A helical minibinder on a bacterial pyrroline-5-carboxylate reductase domain

The surface covered by the binder had two parts. One combined an exposed leucine near the target's N-terminus with a nearby arginine, threonine and lysine. The other combined a tyrosine, two glutamates and a glycine-rich loop near the C-terminus. The target was a bacterial protein containing the N-terminal catalytic domain of pyrroline-5-carboxylate reductase, and the binder had 67 residues, with two helices joined by an acidic loop.

Target sequence: MRIGILGSGLMGGRLGKIYAQAGHEVVFSYARTQAKLDELAREAGNGARAGNPEEAVRDADVVLLAVHWTRVDDVLAQAGDLSGKVVLTCSLAMSADDSHLVIGHTSSGPEALTEKLPGAKVVAAYNTVPGEILFPVFERRSSDWQRPDLIYAGDDAQAKVTAAGLIRDSGFNPVDLGDLRTARYMEPFGLAVSVLAYGGKGGPELGYRFMRMHERA

Starting binder sequence: SNLTPNEKILVAIDKASAAVLKQYRATKKEAQADDDDTEAEKMLEVLAKELRELWEAYLAVEAAMRQ

Co-folded model of the target and the binder:
């Protein structure tokens, strides 16, 4: 698939490289300098390109939104119309200093994006794992290890099938959390994971797995 | 001290890990402030590798202690 990346930071850079190495056509966009985007494309290989946000979304099958919450309005203004597009968001609705969620309990960042992006098919994913796990998990995708889980949520069934495919390509086991409304539970869960990742023994390469007890005795 | 040699090694690994994690958090704040700070991003890769190696060493000592 063709994937447009909106955001050249740690998440967008990592996921863009991963998707390119998984065989997708990736366009990096949205950086202060062209040099950053050119370096990301070069490092990703496999035909990855640099462009502006409008170029990244123009023929994209999926648009990844990977900017800090305070930059979302700016990057969306540059991207243009996203009607009918699958928009995969990993942007937590965080305050500028990352001290708290600015949307919560009765809404979430992904839900607020549906109002900003009429006609877009928003899927929330990757906002519950530290970015530091992304490469280690991807590198083990062909091994027989038990893959970490990654929850995702959205309202469009086909967009969710597409997102699950990308999650699986990145080496995770996709876990369907249901409608986009459940993103209000995903964001605080992602923060709980961050508390463990950045304050716990073993460092920030932390993921999760849900376990169901077997019914058979 | 009343710690075994392996317990002393675990304490030393924990102390080193805490120091590297502190530097990691400071460096991550720099990288998040400027998406174009490729030197901070490279340093994060180095520090993450150090944290992983310390964790692997910790697990190896724990495994030896179960013997």
């Amino acid at each position: 698939m063709r994937i447009g990346i909106l955001g050249s930071g740690l998440m967008g850079g990592r996921l863009g490289k991963i998707y390119a190495q998984a065989g997708h056509e990736v366009v990096f966009s949205y950086a202060r300098t062209q040099a950053k985007l050119d370096e990301l494309a070069r490092e990703a290989g496999n035909g990855a390109r640099a462009g502006n946000p409008e170029e990244a979304v123009r023929d994209a099958d999926v648009v990844l939104l990977a900017v800090h919450w305070t930059r979302v309005d700016d990057v969306l203004a540059q991207a243009g119309d996203l009607s009918g597009k699958v928009v995969l968001t990993c942007s937590l609705a965080m305050s500028a200093d990352d001290s708290h969620l600015v949307i919560g309990h009765t809404s979430s960042g992904p839900e607020a994006l549906t109002e900003k992006l009429p006609g877009a098919k928003v899927v929330a994913a990757y906002n519950t794992v530290p970015g530091e796990i992304l490469f280690p998990v991807f590198e083990r995708r062909s091994s027989d290890w038990q893959r970490p889980d990654l929850i995702y949520a959205g309202d469009d069934a086909q967009a969710k099938v597409t997102a699950a495919g990308l999650i699986r390509d990145s080496g995770f086991n996709p876990v369907d959390l249901g409608d986009l409304r459940t993103a209000r539970y995903m964001e605080p869960f992602g923060l709980a994971v961050s508390v463990l990742a950045y304050g716990g023994k073993g460092g920030p390469e932390l993921g999760y797995r849900f376990m169901r007890m077997h019914e058979r005795a | 001290s009343n710690l075994t040699p392996n317990e002393k090694i675990l304490v030393a690994i924990d102390k080193a890990s805490a120091a590297v994690l502190k530097q990691y958090r400071a460096t991550k704040k720099e990288a998040q402030a400027d998406d174009d700070d490729t030197e901070a991003e490279k340093m994060l890769e180095v520090l993450a590798k150090e944290l992983r190696e310390l964790w692997e060493a910790y697990l190896a000592v724990e495994a030896a202690m179960r013997q």

All structures and binding effects described here were computed, and none is an experimental finding. Each mutant was made from the best design so far, called the template, and compared with it. Mutations always refer to the binder.

Following K28L and Q32K in the first helix, the target was predicted to be bound better than by the starting design. K28 had touched target L10 and Y198, with a hydrogen bond to Y198 and a salt bridge to E132. Leucine kept only the packing against Y198, while K32 turned a glancing contact with target D98 into a salt bridge. Either the nonpolar contact or the new charge pair could have repaid the lost bonds. This mutant became the template.

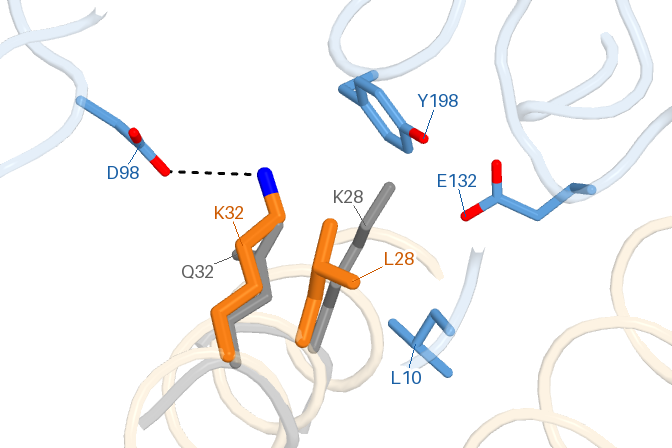
K28L and Q32K near target L10, D98, E132 and Y198, with old side chains in gray, new ones in orange and target residues in blue. The close-ups each come from a single predicted structure, whose polar contacts are dashed; the text counts only contacts that most of the models share.

The model suggested that L21I with E41D left affinity far lower than before. L21, in the first helix, had rested on target Y198 and G199, and E41, in the second, had lain against target L10 while pairing with K36. The mutant could not be placed reliably. Both mutations preserved chemical character, so isoleucine's branching near the backbone or aspartate's shorter reach may have been at fault.

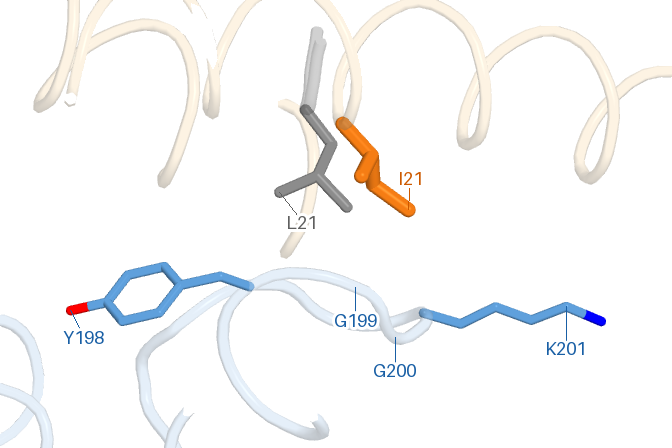
L21I beside target Y198, G199, G200 and K201.

D14W with Y24K, both in the first helix, amounted to a large downgrade in predicted binding. D14 had formed a salt bridge with target K201. Y24 had hydrogen-bonded to target E132 and packed against it, Y198 and P204. No dependable complex emerged. Tryptophan could not supply the lost charge, and lysine, although complementary to glutamate, lacked tyrosine's flat ring.

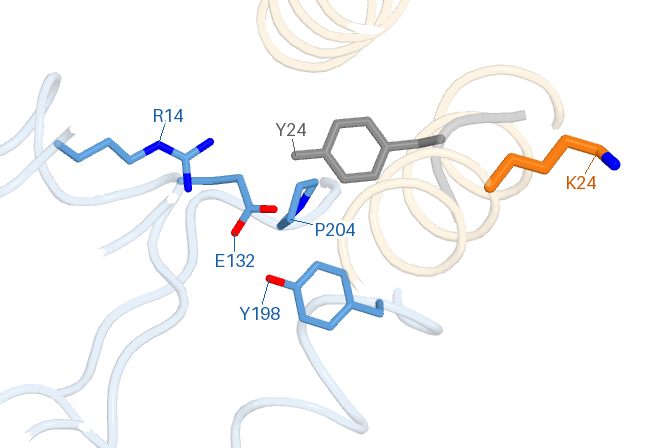
Y24K, overlaid on the template's pose, near target R14, E132, Y198 and P204.

With S17F and L21M in the first helix, the target was expected to be held better than by the template. Serine had made no lasting contact, whereas F17 lay against target K201 and G202. Glycine leaves the backbone exposed, which plausibly suited a broad aromatic ring. M21 kept the contact with target Y198 but not G199, and binder D35 settled against target S8. Both mutations were carried forward, their separate contributions unknown.

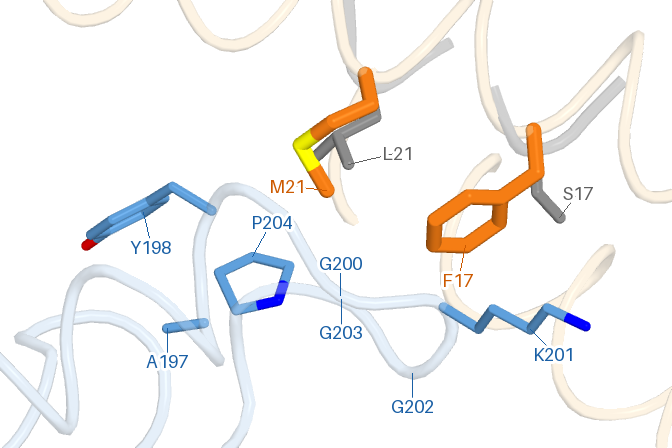
S17F and L21M along target A197, Y198 and the G200 to P204 loop.

Modelling put the affinity of M21I, K32Y, D36Y and E41D together far below the template's. The binder shifted on the target. I21 only grazed target Y198 and P204, and Y32 gave up the salt bridge with target D98 to lie against L10. In the binder's loop, D36 had hydrogen-bonded to target R32 and T33, but Y36 moved over to S8, L10, G13, R14, K17 and L40. D41 paired with target R14 instead of K36, and binder D35 lost its hold. The new contacts apparently did not compensate for the original arrangement.

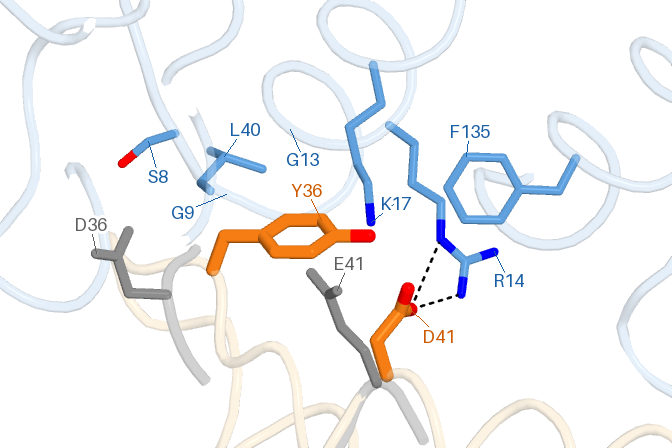
D36Y and E41D, with the old binder overlaid on the new pose, near target S8, G9, G13, R14, K17 and L40.

The combination of Y24K, R25L, D35H and D36E was a severe setback for computed binding. It removed the Y24 ring and the hydrogen bond from R25 to the backbone of target Y198. It also altered both D35, which had touched target S8, G9, K36 and R71, and D36, which had gripped target R32 and T33. The model found no convincing placement, and with both parts of the interface disturbed, no single mutation could be blamed.

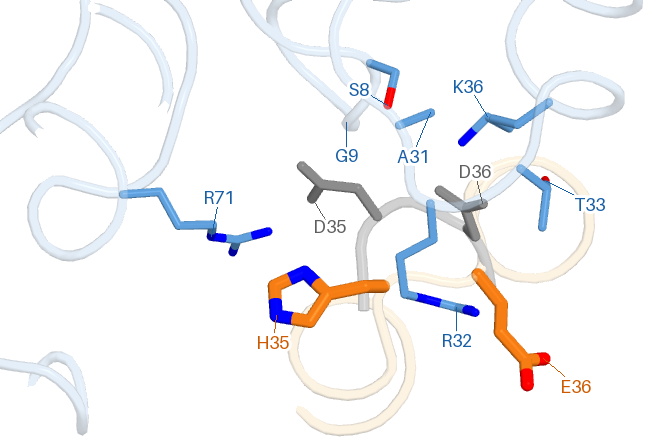
D35H and D36E, overlaid on the template's pose, near target S8, G9, R32, T33, K36 and R71.

After F17Y and R25F, the target was predicted to be bound worse than by the template. Y17 hydrogen-bonded to the backbone of target G203 but lost phenylalanine's packing on K201 and G202. F25 still touched target Y198, without arginine's bond to its backbone. Binder K42 gained a salt bridge with target E39, while D35 left target S8. The added polar contacts seemed a poor exchange for those lost.

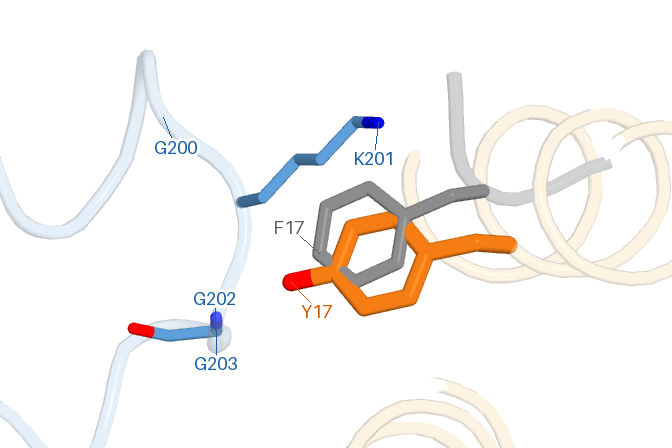
F17Y beside target G200, K201, G202 and G203.

The calculations indicated that F17Y, A31K, D36N and Y58R left affinity much lower than before. A31 had only brushed target L10, and Y58, in the second helix, had hydrogen-bonded to target K201. The mutant had no trustworthy pose. Besides altering the ring at 17, it removed a negative charge near target R32 and K36 and put a positive one near K201, either of which could have been costly.

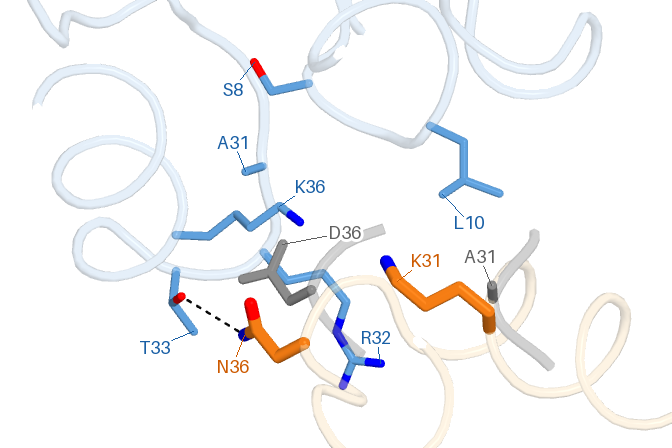
A31K and D36N near target S8, L10, A31, R32, T33 and K36.

D34Y with E41M counted as a major downgrade in modelled binding. The loop residue D34 had formed a salt bridge with target R32, which tyrosine scarcely reached. M41 packed against target G9, L10 and K36 but could not pair with the lysine's charge, and binder D35 lost its contacts with target S8, G9 and K36. Extra nonpolar contact was probably no substitute for two acids on this basic patch.

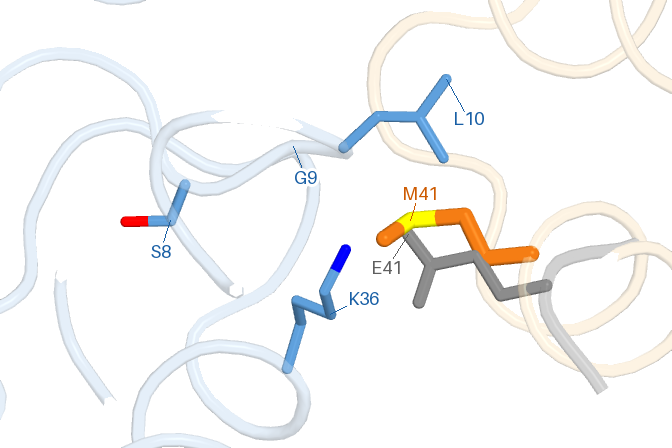
E41M beside target S8, G9, L10 and K36.

Following F17L and E41Q, the target was expected to be held less well than by the template. Leucine hardly reached target K201, where the phenylalanine ring had covered K201 and G202. Glutamine kept the packing on target L10 but replaced the salt bridge to K36 with a neutral hydrogen bond. Binder T38 and Y58 also lost their contacts. Reduced surface at 17 and lost charge at 41 were both plausible causes.

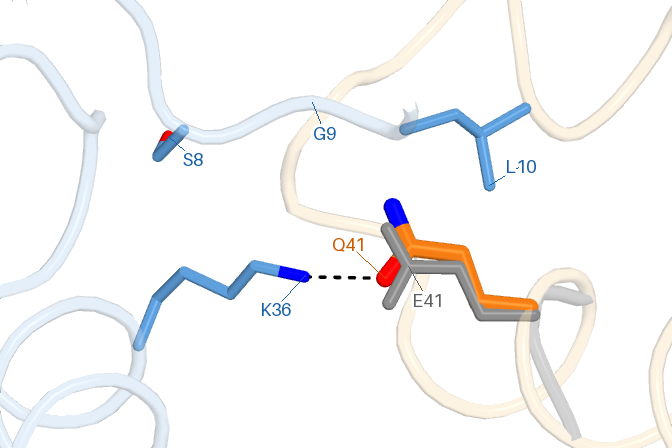
E41Q beside target S8, G9, L10 and K36.

The model suggested that E41D with R52D, both in the second helix, lowered affinity sharply. D41 retained the salt bridge with target K36 but no longer lay against L10, and binder T38 lost touch with K36. R52 had paired with target E205, whereas D52 set one negative charge beside another. That repulsion probably compounded the loss of packing.

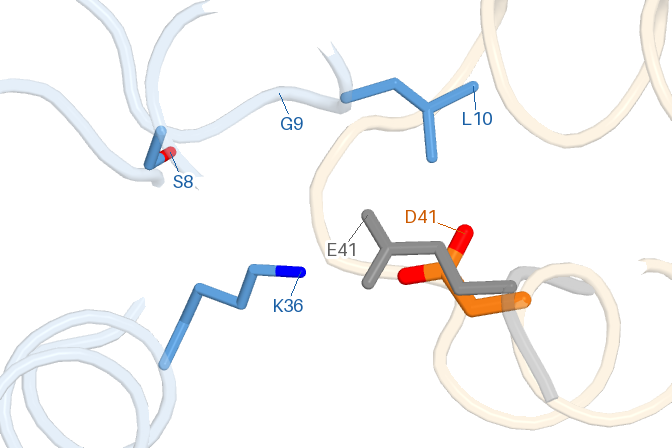
E41D beside target S8, G9, L10 and K36.

L28N with D36Q ranked as a large downgrade in predicted binding. Asparagine only skimmed target Y198, on which leucine had rested. Q36 touched target A31 and R32 and kept a bond to the R32 backbone, but lost T33 and K36. Its binder neighbours D35 and T38 lost packing too, suggesting that the short aspartate had helped seat the whole loop.

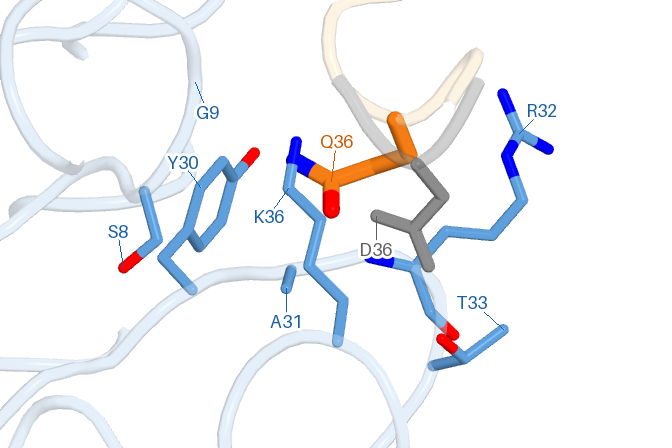
D36Q near target S8, G9, Y30, A31, R32, T33 and K36.

With E39A, A48L, E53S and A64E in the second helix, the target was predicted to be bound better than by the template. Positions 39, 53 and 64 made no persistent contact before or after. L48, however, reached target E132, P204 and E205, where alanine had made no steady contact. Binder M21 also gained target P204, although K32 lost its salt bridge with target D98. Filling the space beside the proline was the likeliest explanation, but A48L was never tested alone. All four mutations entered the template.

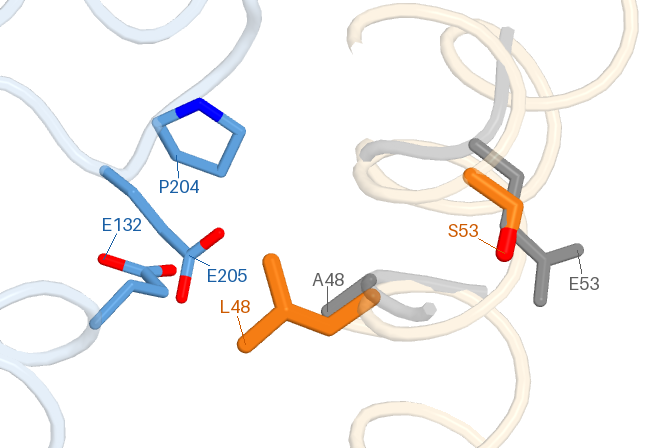
A48L and E53S, with target E132, P204 and E205.

According to the model, T4S with E30K left affinity about where it was. Neither position 4, near the binder's N-terminus, nor position 30, in the first helix, engaged the target steadily in either form. Even a charge reversal appeared to be tolerated there, and the template was retained.

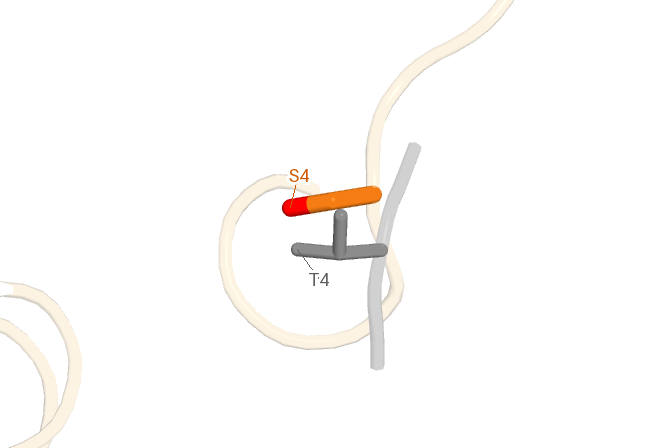
T4S, with no target residue close enough to be drawn.

L28I, D34S, D36E and L48K together were a steep downgrade in computed binding. I28 still packed on target Y198, but S34 lost the salt bridge to target R32, and E36 merely grazed target T33 in place of aspartate's hydrogen bonds. K48 touched target E132 and E205 but not P204, which binder M21 also left. Binder K32 regained target D98, while D35 lost target G9 and K36. Loosening at both the loop and the proline probably accounted for the decline.

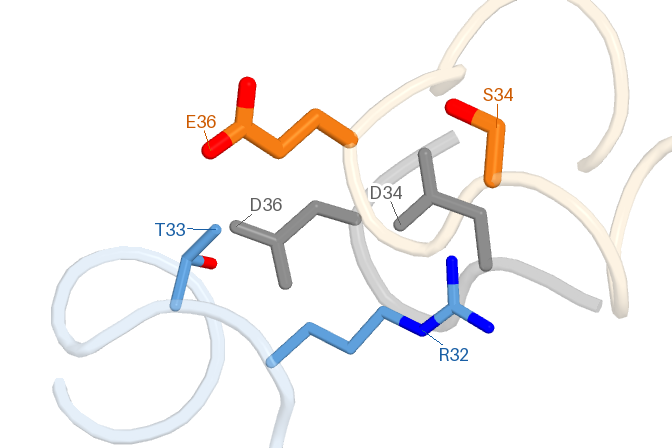
D34S and D36E, with the old binder overlaid on the new pose, near target R32 and T33.

Following K15R and E45D, the target was expected to be bound about as well as by the template. These mutations, one in each helix, preserved charge at positions with no steady target contact before or after. Neither was carried forward.

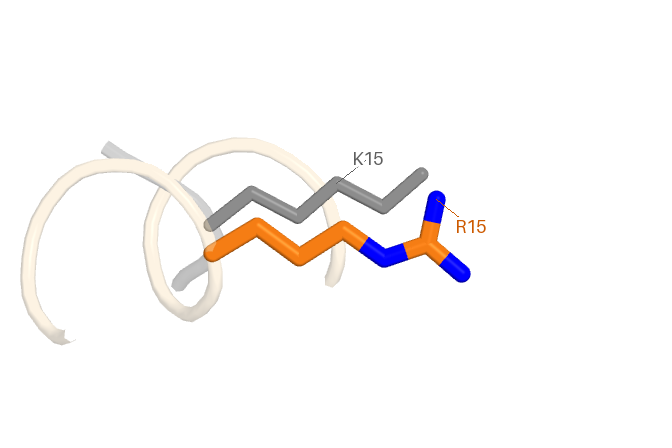
K15R, with no target residue close enough to be drawn.

The best design overall therefore carried S17F, L21M, K28L, Q32K, E39A, A48L, E53S and A64E. It was predicted to bind far better than the starting design, with a confidently modelled interface.

Final binder sequence: SNLTPNEKILVAIDKAFAAVMKQYRATLKEAKADDDDTAAEKMLEVLLKELRSLWEAYLAVEAEMRQ

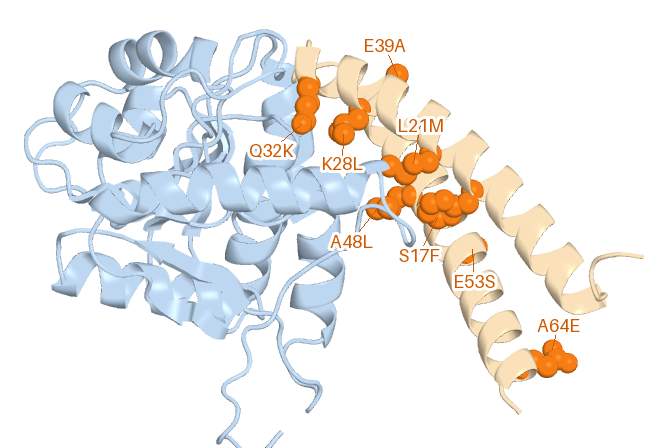
The final complex, with the target in pale blue, the binder in pale orange and side chains that differ from the start as orange spheres.

On the C-terminal part of the target, the predictions favored substantial, mostly nonpolar side chains: F17 and W55 over the glycine-rich loop, M21 and L28 against Y198, and L48 beside P204. Polar contacts surrounded this packing, with binder Y24 bonded to target E132, R25 to the backbone of Y198, R52 to E205 and Y58 to K201. On the N-terminal part they favored acids of particular lengths. Binder D34, D35 and D36 fitted against target S8, G9, R32, T33 and K36, while E41 both paired with target K36 and joined binder L44 on target L10.

Because mutations always came in groups, these preferences remained inferences. The predictions argued against neutralizing or resizing those acids, placing an acid opposite target E205, and using tyrosine or leucine at 17, isoleucine at 21 or lysine at 24. They favored designs that added packing to the C-terminal surface while leaving the acidic loop and E41 intact.